Client: A phenylalanine sits between a strand and a helix at this site on a bacterial YgiT-type zinc finger domain-containing protein. How does my antibody Fv meet it?

Target: MNPDFCEYCNAPLNGSEKLVTVYRRRKGQHFIFEHVPARVCPRCGERYFSAKVVREMDRLMRKRKTRASIVPVPVIALKPAV

Starting design: VH: QVQLQESGPGLVKPSETLSLTCTVSGGSISISRLRIGWIRQPPGKGLEWIGSIFYTGNANYNPSLKSRVTISVDTSKNQFSLKMNSMTAADTAVYYCARIRSILFGGYRVPHSYIFDYWGQGTLVTVSS VL: QSALTQPPSVSGAPGQRVAISCTGSSANIGEDTMVHWYQQLPRTAPKLLIYGDDQRPSGVPDRFSGSQSGTSASLVITGLQPEDEADYFCQSWDSSTREIVFGTGTKVTVL

Folding the sequences together gives this model.
Amino acid sequence: MNPDFCEYCNAPLNGSEKLVTVYRRRKGQHFIFEHVPARVCPRCGERYFSAKVVREMDRLMRKRKTRASIVPVPVIALKPAV
Amino acid sequence: QVQLQESGPGLVKPSETLSLTCTVSGGSISISRLRIGWIRQPPGKGLEWIGSIFYTGNANYNPSLKSRVTISVDTSKNQFSLKMNSMTAADTAVYYCARIRSILFGGYRVPHSYIFDYWGQGTLVTVSS
Amino acid sequence: QSALTQPPSVSGAPGQRVAISCTGSSANIGEDTMVHWYQQLPRTAPKLLIYGDDQRPSGVPDRFSGSQSGTSASLVITGLQPEDEADYFCQSWDSSTREIVFGTGTKVTVL
């Protein structure tokens, strides 16, 4: 894996990889992605996905037959009707 | 709200050096950690990236122009600058400065996915005797 | 110096669909790069229209859509409107030369 440098502070990102959970919304549907590889700058905390990772998540959101766990999630509006 | 405005001479003689300034208002270059690009467009033609610079002074250049281009930043004046040596008629163009961002996906930046999400109005530079 | 190839012009009547291709190489349109699109109305600066292959910034109508496949990208305008008459440019990053690269541009004419 080729190491990258942080865009803000130029610190090397090698060894800064971790797995994260990501929320996305597409066409009114909610998606939670788990175990997404990311890089986090050890100096300034700026967070990165590779383009390949972004495309994989986008591809999975478009597929009708993606294997997924279904979890009920409360949706709470902060401006309730009187 | 950051705004960008190009300024400089509208007319440059052949072989002379172009100097342009991109003045930033509505925000600080250093506090906002700005990155900008210089892009030019000959009349009736397409867009050409000249180079980019980060608020730290780190610059990248179009390889075909690199030998005669210098891009710089002065955070105390809140300005970016472009110098281009040895101007010819082929360098006649509208010159833009534009803000560069890495795109965001789920709150994370995507490296090398750079967009120009805000453009100055542009300034026409004509190279003529 | 690489450039992304676009047709010089396309045209359509109001309400029709037009598509603009953007063709590159594996170094500038592929797995590690994303394609962005700009609209340039006459005598104005370009404006970001589509980013990350298919994402619309706030304020861009949903009749504009983008896609990327292989070494090509496409911008589609459905329900063509007179105000869509403009120049359209694709843009990416070339991993081999480490430069930002624009497409050659496409003039959209509304008949």
């Amino acid at each position: 894996m080729n190491p990258d440098f942080c865009e803000y502070c130029n610190a090397p990102l090698n060894g800064s990889e971790k797995l994260v959970t990501v929320y996305r919304r597409r066409k009114g549907q909610h998606f939670i992605f788990e175990h997404v590889p990311a890089r986090v700058c050890p100096r300034c905390g700026e967070r990165y996905f590779s383009a390949k990772v972004v495309r994989e998540m986008d591809r999975l959101m478009r597929k009708r037959k993606t294997r997924a766990s279904i979890v009920p999630v409360p949706v709470i509006a902060l401006k309730p009707a009187v | 709200q950051v705004q960008l405005q190009e300024s400089g001479p509208g007319l440059v003689k052949p072989s002379e050096t172009l100097s342009l300034t991109c003045t930033v208002s509505g925000g600080s270059i250093s506090i906002s950690r700005l990155r900008i690009g210089w892009i030019r467009q000959p009349p009736g033609k397409g867009l050409e990236w000249i180079g980019s610079i980060f608020y730290t002074g780190n610059a990248n250049y179009n390889p075909s122009l690199k030998s005669r281009v210098t891009i710089s930043v002065d955070t105390s004046k809140n300005q970016f600058s472009l110098k281009m040596n040895s101007m010819t008629a082929a360098d006649t163009a509208v010159y833009y400065c534009a803000r560069i961002r890495s795109i965001l996906f789920g709150g994370y930046r995507v490296p090398h996915s750079y967009i120009f999400d805000y453009w100055g109005q542009g300034t026409l530079v004509t190279v003529s005797s | 110096q690489s450039a992304l190839t676009q047709p010089p012009s396309v045209s359509g009547a109001p309400g029709q669909r037009v598509a603009i291709s953007c063709t590159g190489s594996s170094a500038n349109i592929g797995e590690d790069t994303m394609v962005h699109w700009y609209q340039q109305l006459p005598r104005t600066a370009p404006k970001l229209l589509i980013y990350g292959d298919d994402q619309r910034p706030s304020g861009v109508p949903d009749r504009f859509s983008g896609s990327q496949s292989g070494t090509s990208a496409s911008l589609v305008i459905t329900g063509l409107q007179p105000e869509d008459e403009a120049d359209y440019f694709c843009q990416s990053w070339d991993s081999s030369t480490r430069e930002i690269v624009f497409g050659t541009g496409t003039k959209v004419t509304v008949l």

Consultant: Every structure and binding effect here is computed, not measured. Numbering is sequential along each chain; H: and L: mark the heavy and light chains, and target residues have no prefix. CDR-H3 surrounds that phenylalanine, F49, and pairs with the backbone of R47 and F49. The heavy chain also reaches E7 and Y8, while the light chain meets the helix around R55.

Client: Does H:T56V improve binding over the start?

Consultant: No, predicted binding is on a par. Neither side chain at this CDR-H2 position touches the target consistently, and threonine stays.

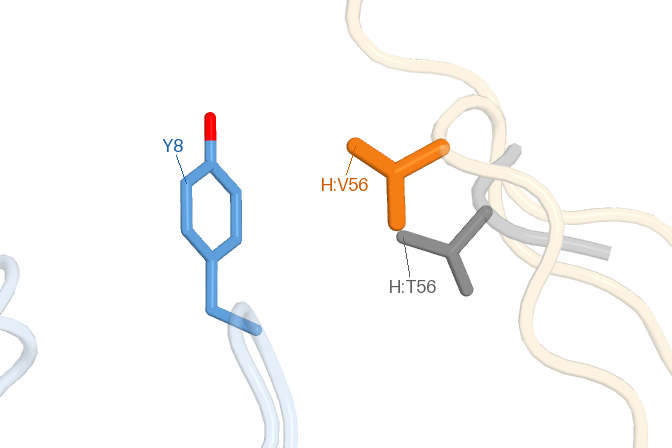
H:T56V is shown near Y8, with the old side chain gray, the new one orange and target residues blue. Here and below, any dashes link polar atoms that lie close in one sampled model; a bond that most other predictions lack is treated as absent in the text.

Client: How does H:F54I compare with the start?

Consultant: It outperforms it by a wide predicted margin and becomes the best design so far. Phenylalanine in CDR-H2 lies against E7 and Y8; isoleucine keeps only Y8. Meanwhile H:R33 gains a salt bridge to E46, and H:R109 packs against and hydrogen-bonds to Y8. The smaller side chain may let its neighbors settle.

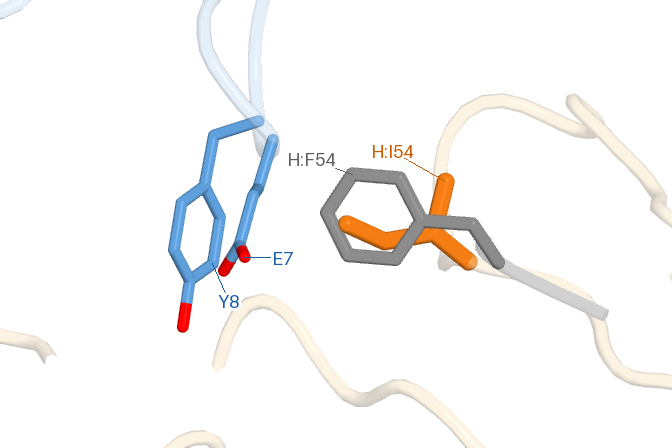
H:F54I is shown with E7 and Y8.

Client: Does adding H:Y108T and L:E31R make a weaker binder?

Consultant: Yes, far weaker in the prediction. H:Y108 in CDR-H3 nestles among V20, A38, R47, Y48 and F49, and L:E31 in CDR-L1 pairs with K52. The mutant cannot be placed reliably; lost packing or charge reversal could be responsible.

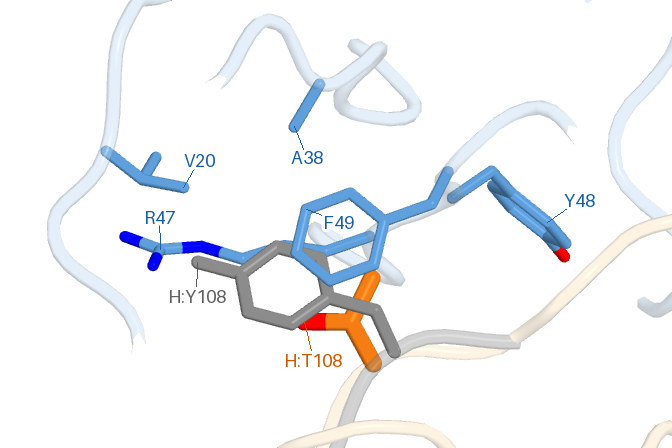
H:Y108T is shown with V20, A38 and R47 through F49.

Client: Is H:G107L likely to reinforce the interaction?

Consultant: No, it is predicted to leave it as is. The CDR-H3 glycine's backbone hydrogen bond to R47 gives way to a glancing leucine contact. A new backbone bond between L:E31 and K52 may compensate. Glycine stays.

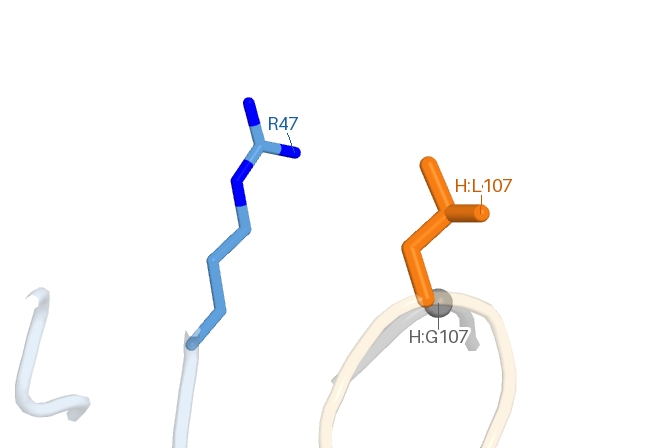
H:G107L is shown beside R47.

Client: Do H:Y55G and H:Y108I improve binding?

Consultant: No, predicted binding declines sharply, with no dependable bound arrangement. H:Y55 in CDR-H2 only grazes Y8, so losing the extensively packed H:Y108 ring seems the likelier cause, though the swaps aren't separated.

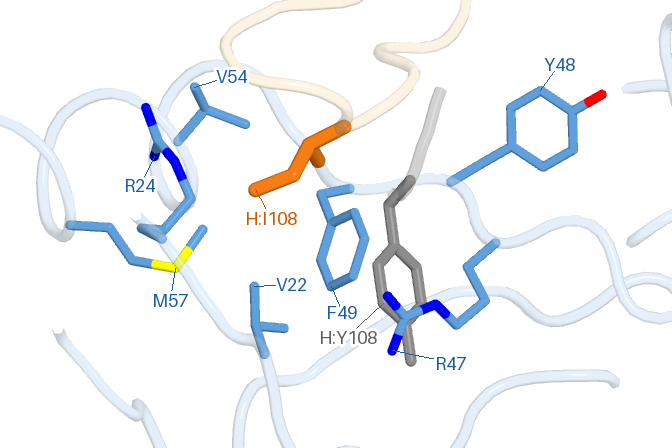
H:Y108I is shown with target residues including R47, Y48 and F49.

Client: How does H:F105D with H:G107E compare with the best design so far?

Consultant: It is predicted to fall far short. H:F105 in CDR-H3 covers R24, F49, V54, M57 and M61, whereas aspartate offers only a salt bridge to R24. The glutamate hardly reaches R47, and H:S102 loses its hydrogen bond to E7. Charge may suit that mostly oily patch poorly, but either swap could contribute.

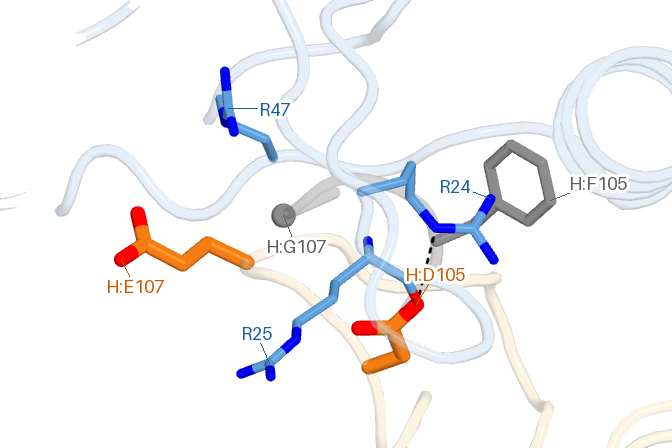
H:F105D and H:G107E are shown with R24, R25 and R47, the old binder overlaid on the new pose.

Client: Does H:S102R weaken the binder?

Consultant: Yes, it is modelled as weaker. In CDR-H3, serine's hydrogen bond to E7 becomes a salt bridge, but H:Y114 stops packing against E7. The long arginine may crowd its neighbor.

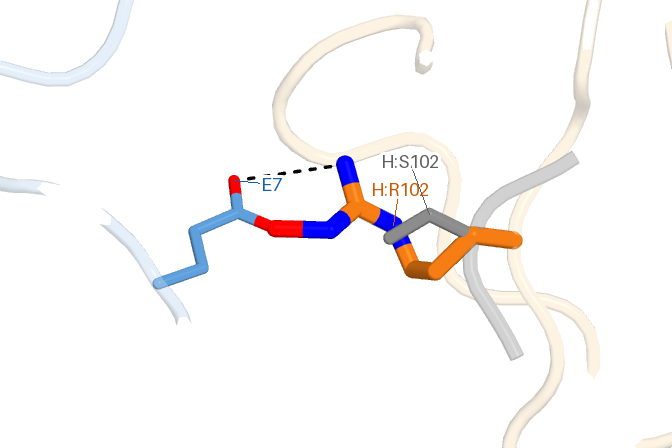
H:S102R is shown beside E7.

Client: Are H:I54T and H:F105Y likely to reinforce the interaction?

Consultant: No, they are expected to undermine it badly. Threonine gives up isoleucine's contact with Y8, and the bridge from H:R33 to E46 disappears. Tyrosine touches V54 and D58, leaving most of phenylalanine's patch. Either swap could be responsible.

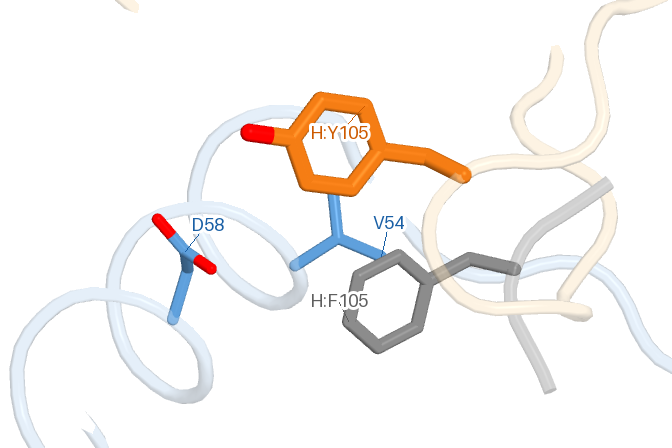
H:F105Y is shown with V54 and D58, the old binder overlaid on the new pose.

Client: Does H:F105I improve binding?

Consultant: No, computed binding declines steeply. Isoleucine keeps R24 and V54 but misses F49, M57 and M61, and H:R109 no longer rests against Y8. In this design, being hydrophobic apparently isn't enough to replace the ring.

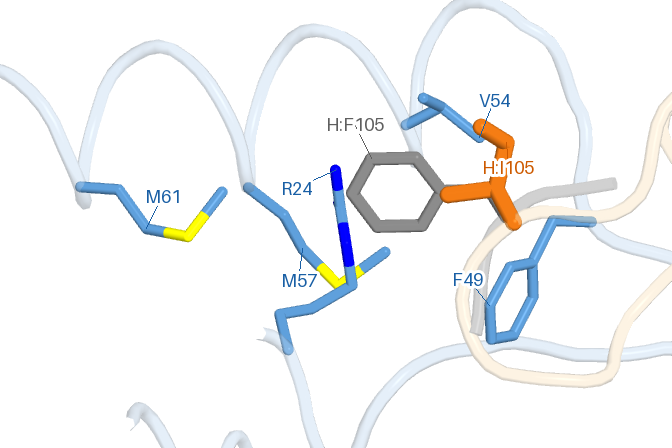
H:F105I is shown with R24, F49, V54, M57 and M61.

Client: How does H:I100V with H:H112F compare?

Consultant: Its predicted affinity closely matches the best design so far, and neither CDR-H3 swap is kept. H:100 has no lasting target contact either way. Phenylalanine trades histidine's backbone hydrogen bond to E7 for packing against M1 and P3, while H:R109 lets go of Y8.

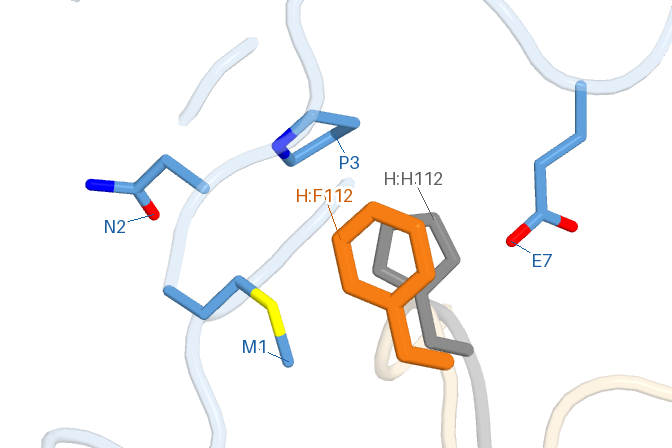
H:H112F is shown with M1, N2, P3 and E7.

Client: Does H:V110S make a weaker binder?

Consultant: Yes, much weaker by prediction, and its placement is uncertain. This CDR-H3 valine rests on A51 in the helix. Small, polar serine may remove a hydrophobic support for the loop.

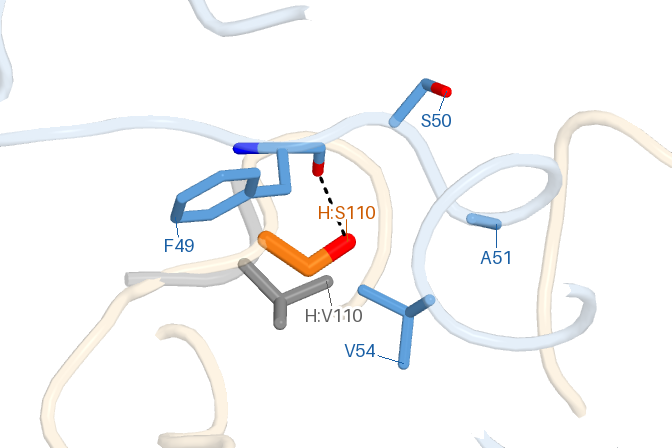
H:V110S is shown with F49, S50, A51 and V54.

Client: Is H:H112F alone likely to reinforce the interaction?

Consultant: No, it is predicted to undermine it. Phenylalanine reaches P3, but the backbone bond to E7 goes, as does packing of H:R109 on Y8 and L:D32 on M1. The contacts don't clearly explain why it fares better alongside H:I100V.

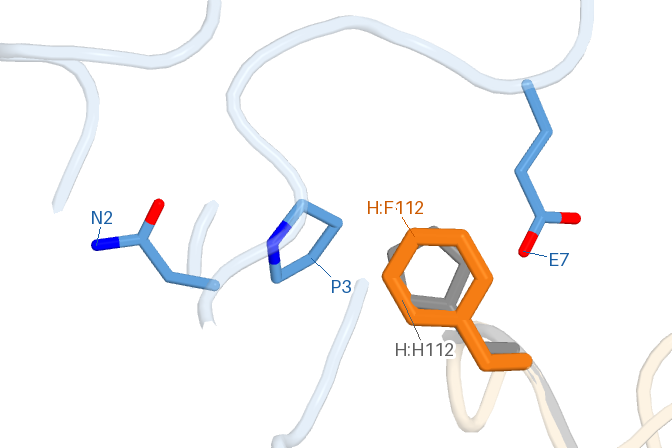
H:H112F is shown with N2, P3 and E7.

Client: Do H:F105Y and L:D32H improve binding?

Consultant: No, modelled binding is on a par, so neither is kept. This time tyrosine retains most of phenylalanine's patch and hydrogen-bonds to D58. In CDR-L1, histidine loses aspartate's M1 contact and merely brushes A51. Tyrosine's fit seems to depend on the accompanying swap.

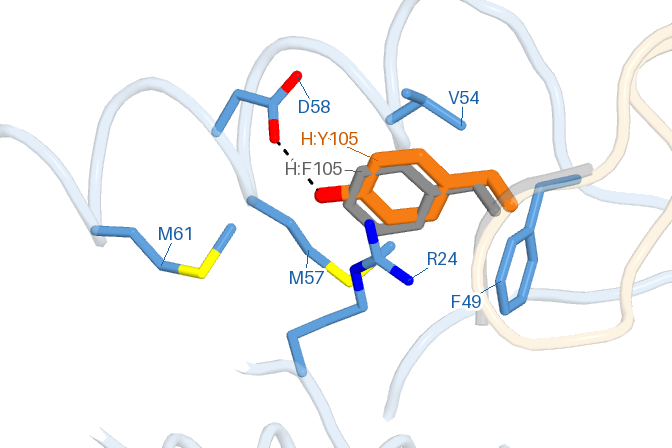
H:F105Y is shown with R24, F49, V54, M57, D58 and M61.

Client: How does H:Y108R compare?

Consultant: It falls far short in predicted affinity, with no trustworthy placement. This swap isolates the tyrosine, suggesting that a flexible, positive side chain cannot replace its ring against V20, A38 and F49, especially beside positive R47.

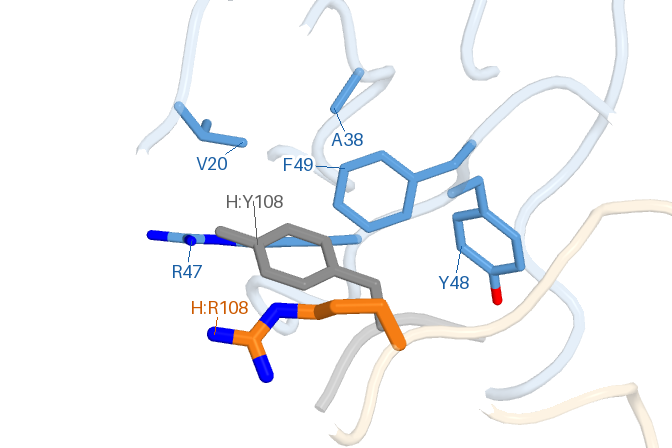
H:Y108R is shown with V20, A38 and R47 through F49.

Client: Do H:R109K and L:Q55K weaken the binder?

Consultant: No, it is predicted to be stronger, in fact, and both join the best design so far. In CDR-H3, lysine loses arginine's Y8 contacts but keeps the E46 salt bridge, Y48 packing and backbone pairing. In CDR-L2, where glutamine had no stable partner, lysine bridges to D58, despite nearby positive R62. H:V110 also gains V54. The new charge pair may help, but neither swap earns the credit alone.

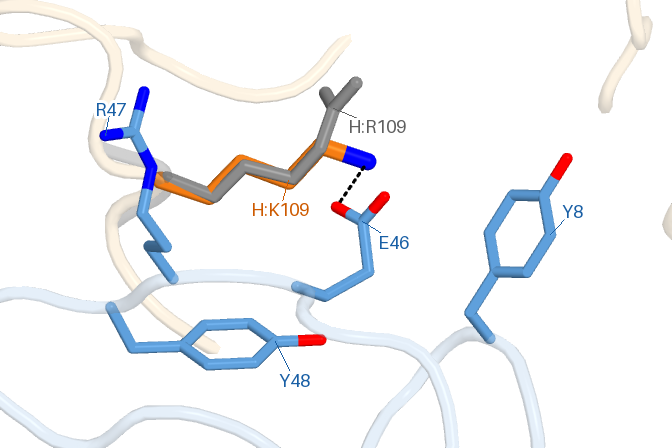
H:R109K is shown with Y8, E46, R47 and Y48.

Client: Is H:F105A likely to reinforce that design's interaction?

Consultant: No, it is expected to leave it about as is, so phenylalanine stays. Alanine touches only R24 and V54, while H:R33 regains E46 and H:Y108 reaches V22. Those gains may compensate in this changed background, but the contacts don't fully explain why alanine is tolerated when isoleucine is not.

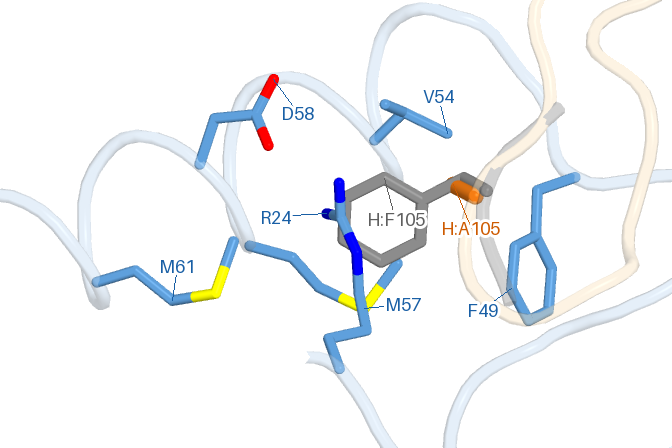
H:F105A is shown with R24, F49, V54, M57, D58 and M61.

Client: Does H:P111R improve binding?

Consultant: Yes, predicted binding improves, and the swap is carried forward. The CDR-H3 proline touches only Y48. Arginine keeps that, forms salt bridges with D4 and E7, hydrogen-bonds to the F5 backbone and lies against E7 and S50. Its backbone also pairs with F49. It probably helps by matching the acidic loop and supplying the backbone NH that proline lacks.

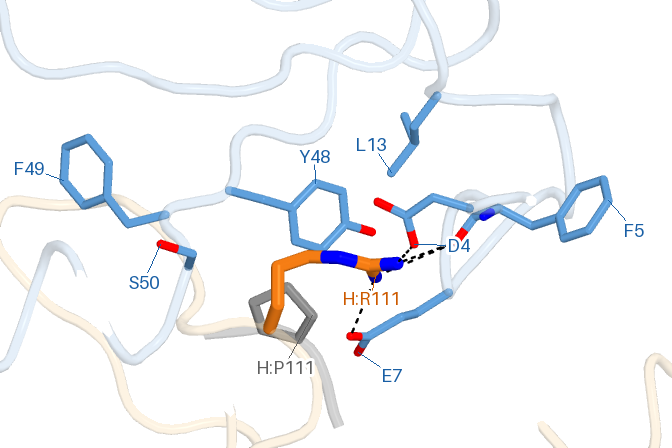
H:P111R is shown with D4, F5, E7 and Y48 through S50.

Client: How does H:Y108E compare with that design?

Consultant: It falls short in the prediction. Glutamate bridges to R47 and keeps F49, but abandons V20, A38 and Y48, while H:G107 loses its bond to R47. The charge pair apparently cannot repay the lost packing.

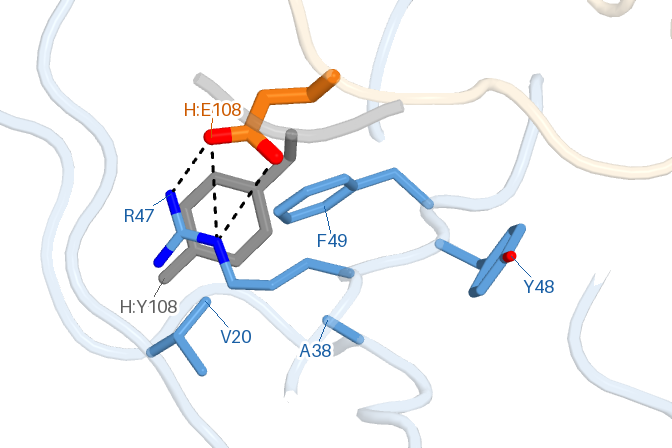
H:Y108E is shown with V20, A38 and R47 through F49.

Client: Which design is best overall?

Consultant: The one carrying H:F54I, H:R109K, H:P111R and L:Q55K. It is predicted to bind far better than the start, with a confidently modelled interface.

Final design: VH: QVQLQESGPGLVKPSETLSLTCTVSGGSISISRLRIGWIRQPPGKGLEWIGSIIYTGNANYNPSLKSRVTISVDTSKNQFSLKMNSMTAADTAVYYCARIRSILFGGYKVRHSYIFDYWGQGTLVTVSS VL: QSALTQPPSVSGAPGQRVAISCTGSSANIGEDTMVHWYQQLPRTAPKLLIYGDDKRPSGVPDRFSGSQSGTSASLVITGLQPEDEADYFCQSWDSSTREIVFGTGTKVTVL

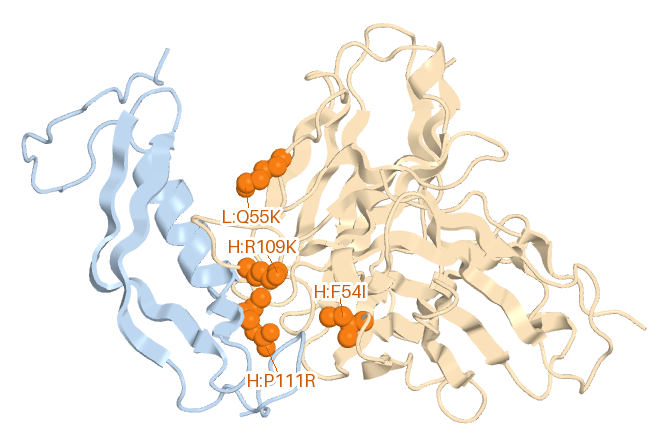
The whole final complex shows the target in pale blue, the binder in pale orange and side chains that differ from the start as orange spheres.

Client: What does this target want from a binder?

Consultant: The predictions favor a CDR-H3 that pairs with the backbone at R47 and F49, supported by tyrosine at H:108 and hydrophobic valine at H:110. Around that core they favor positive side chains facing acids: arginine at H:111 for D4 and E7, and, taken together, lysines at H:109 for E46 and L:55 for D58. Isoleucine suits H:54 beside Y8, while L:D53 and L:D54 pair with R55 and R62. Phenylalanine at H:105 covers the hydrophobic patch, although tyrosine and alanine are tolerated in some backgrounds.

They disfavor replacing H:Y108, serine at H:110, arginine at H:102, isoleucine at H:105, acids at H:105 and H:107 together, and H:H112F alone. A new salt bridge tends to be favored only when the surrounding packing largely survives.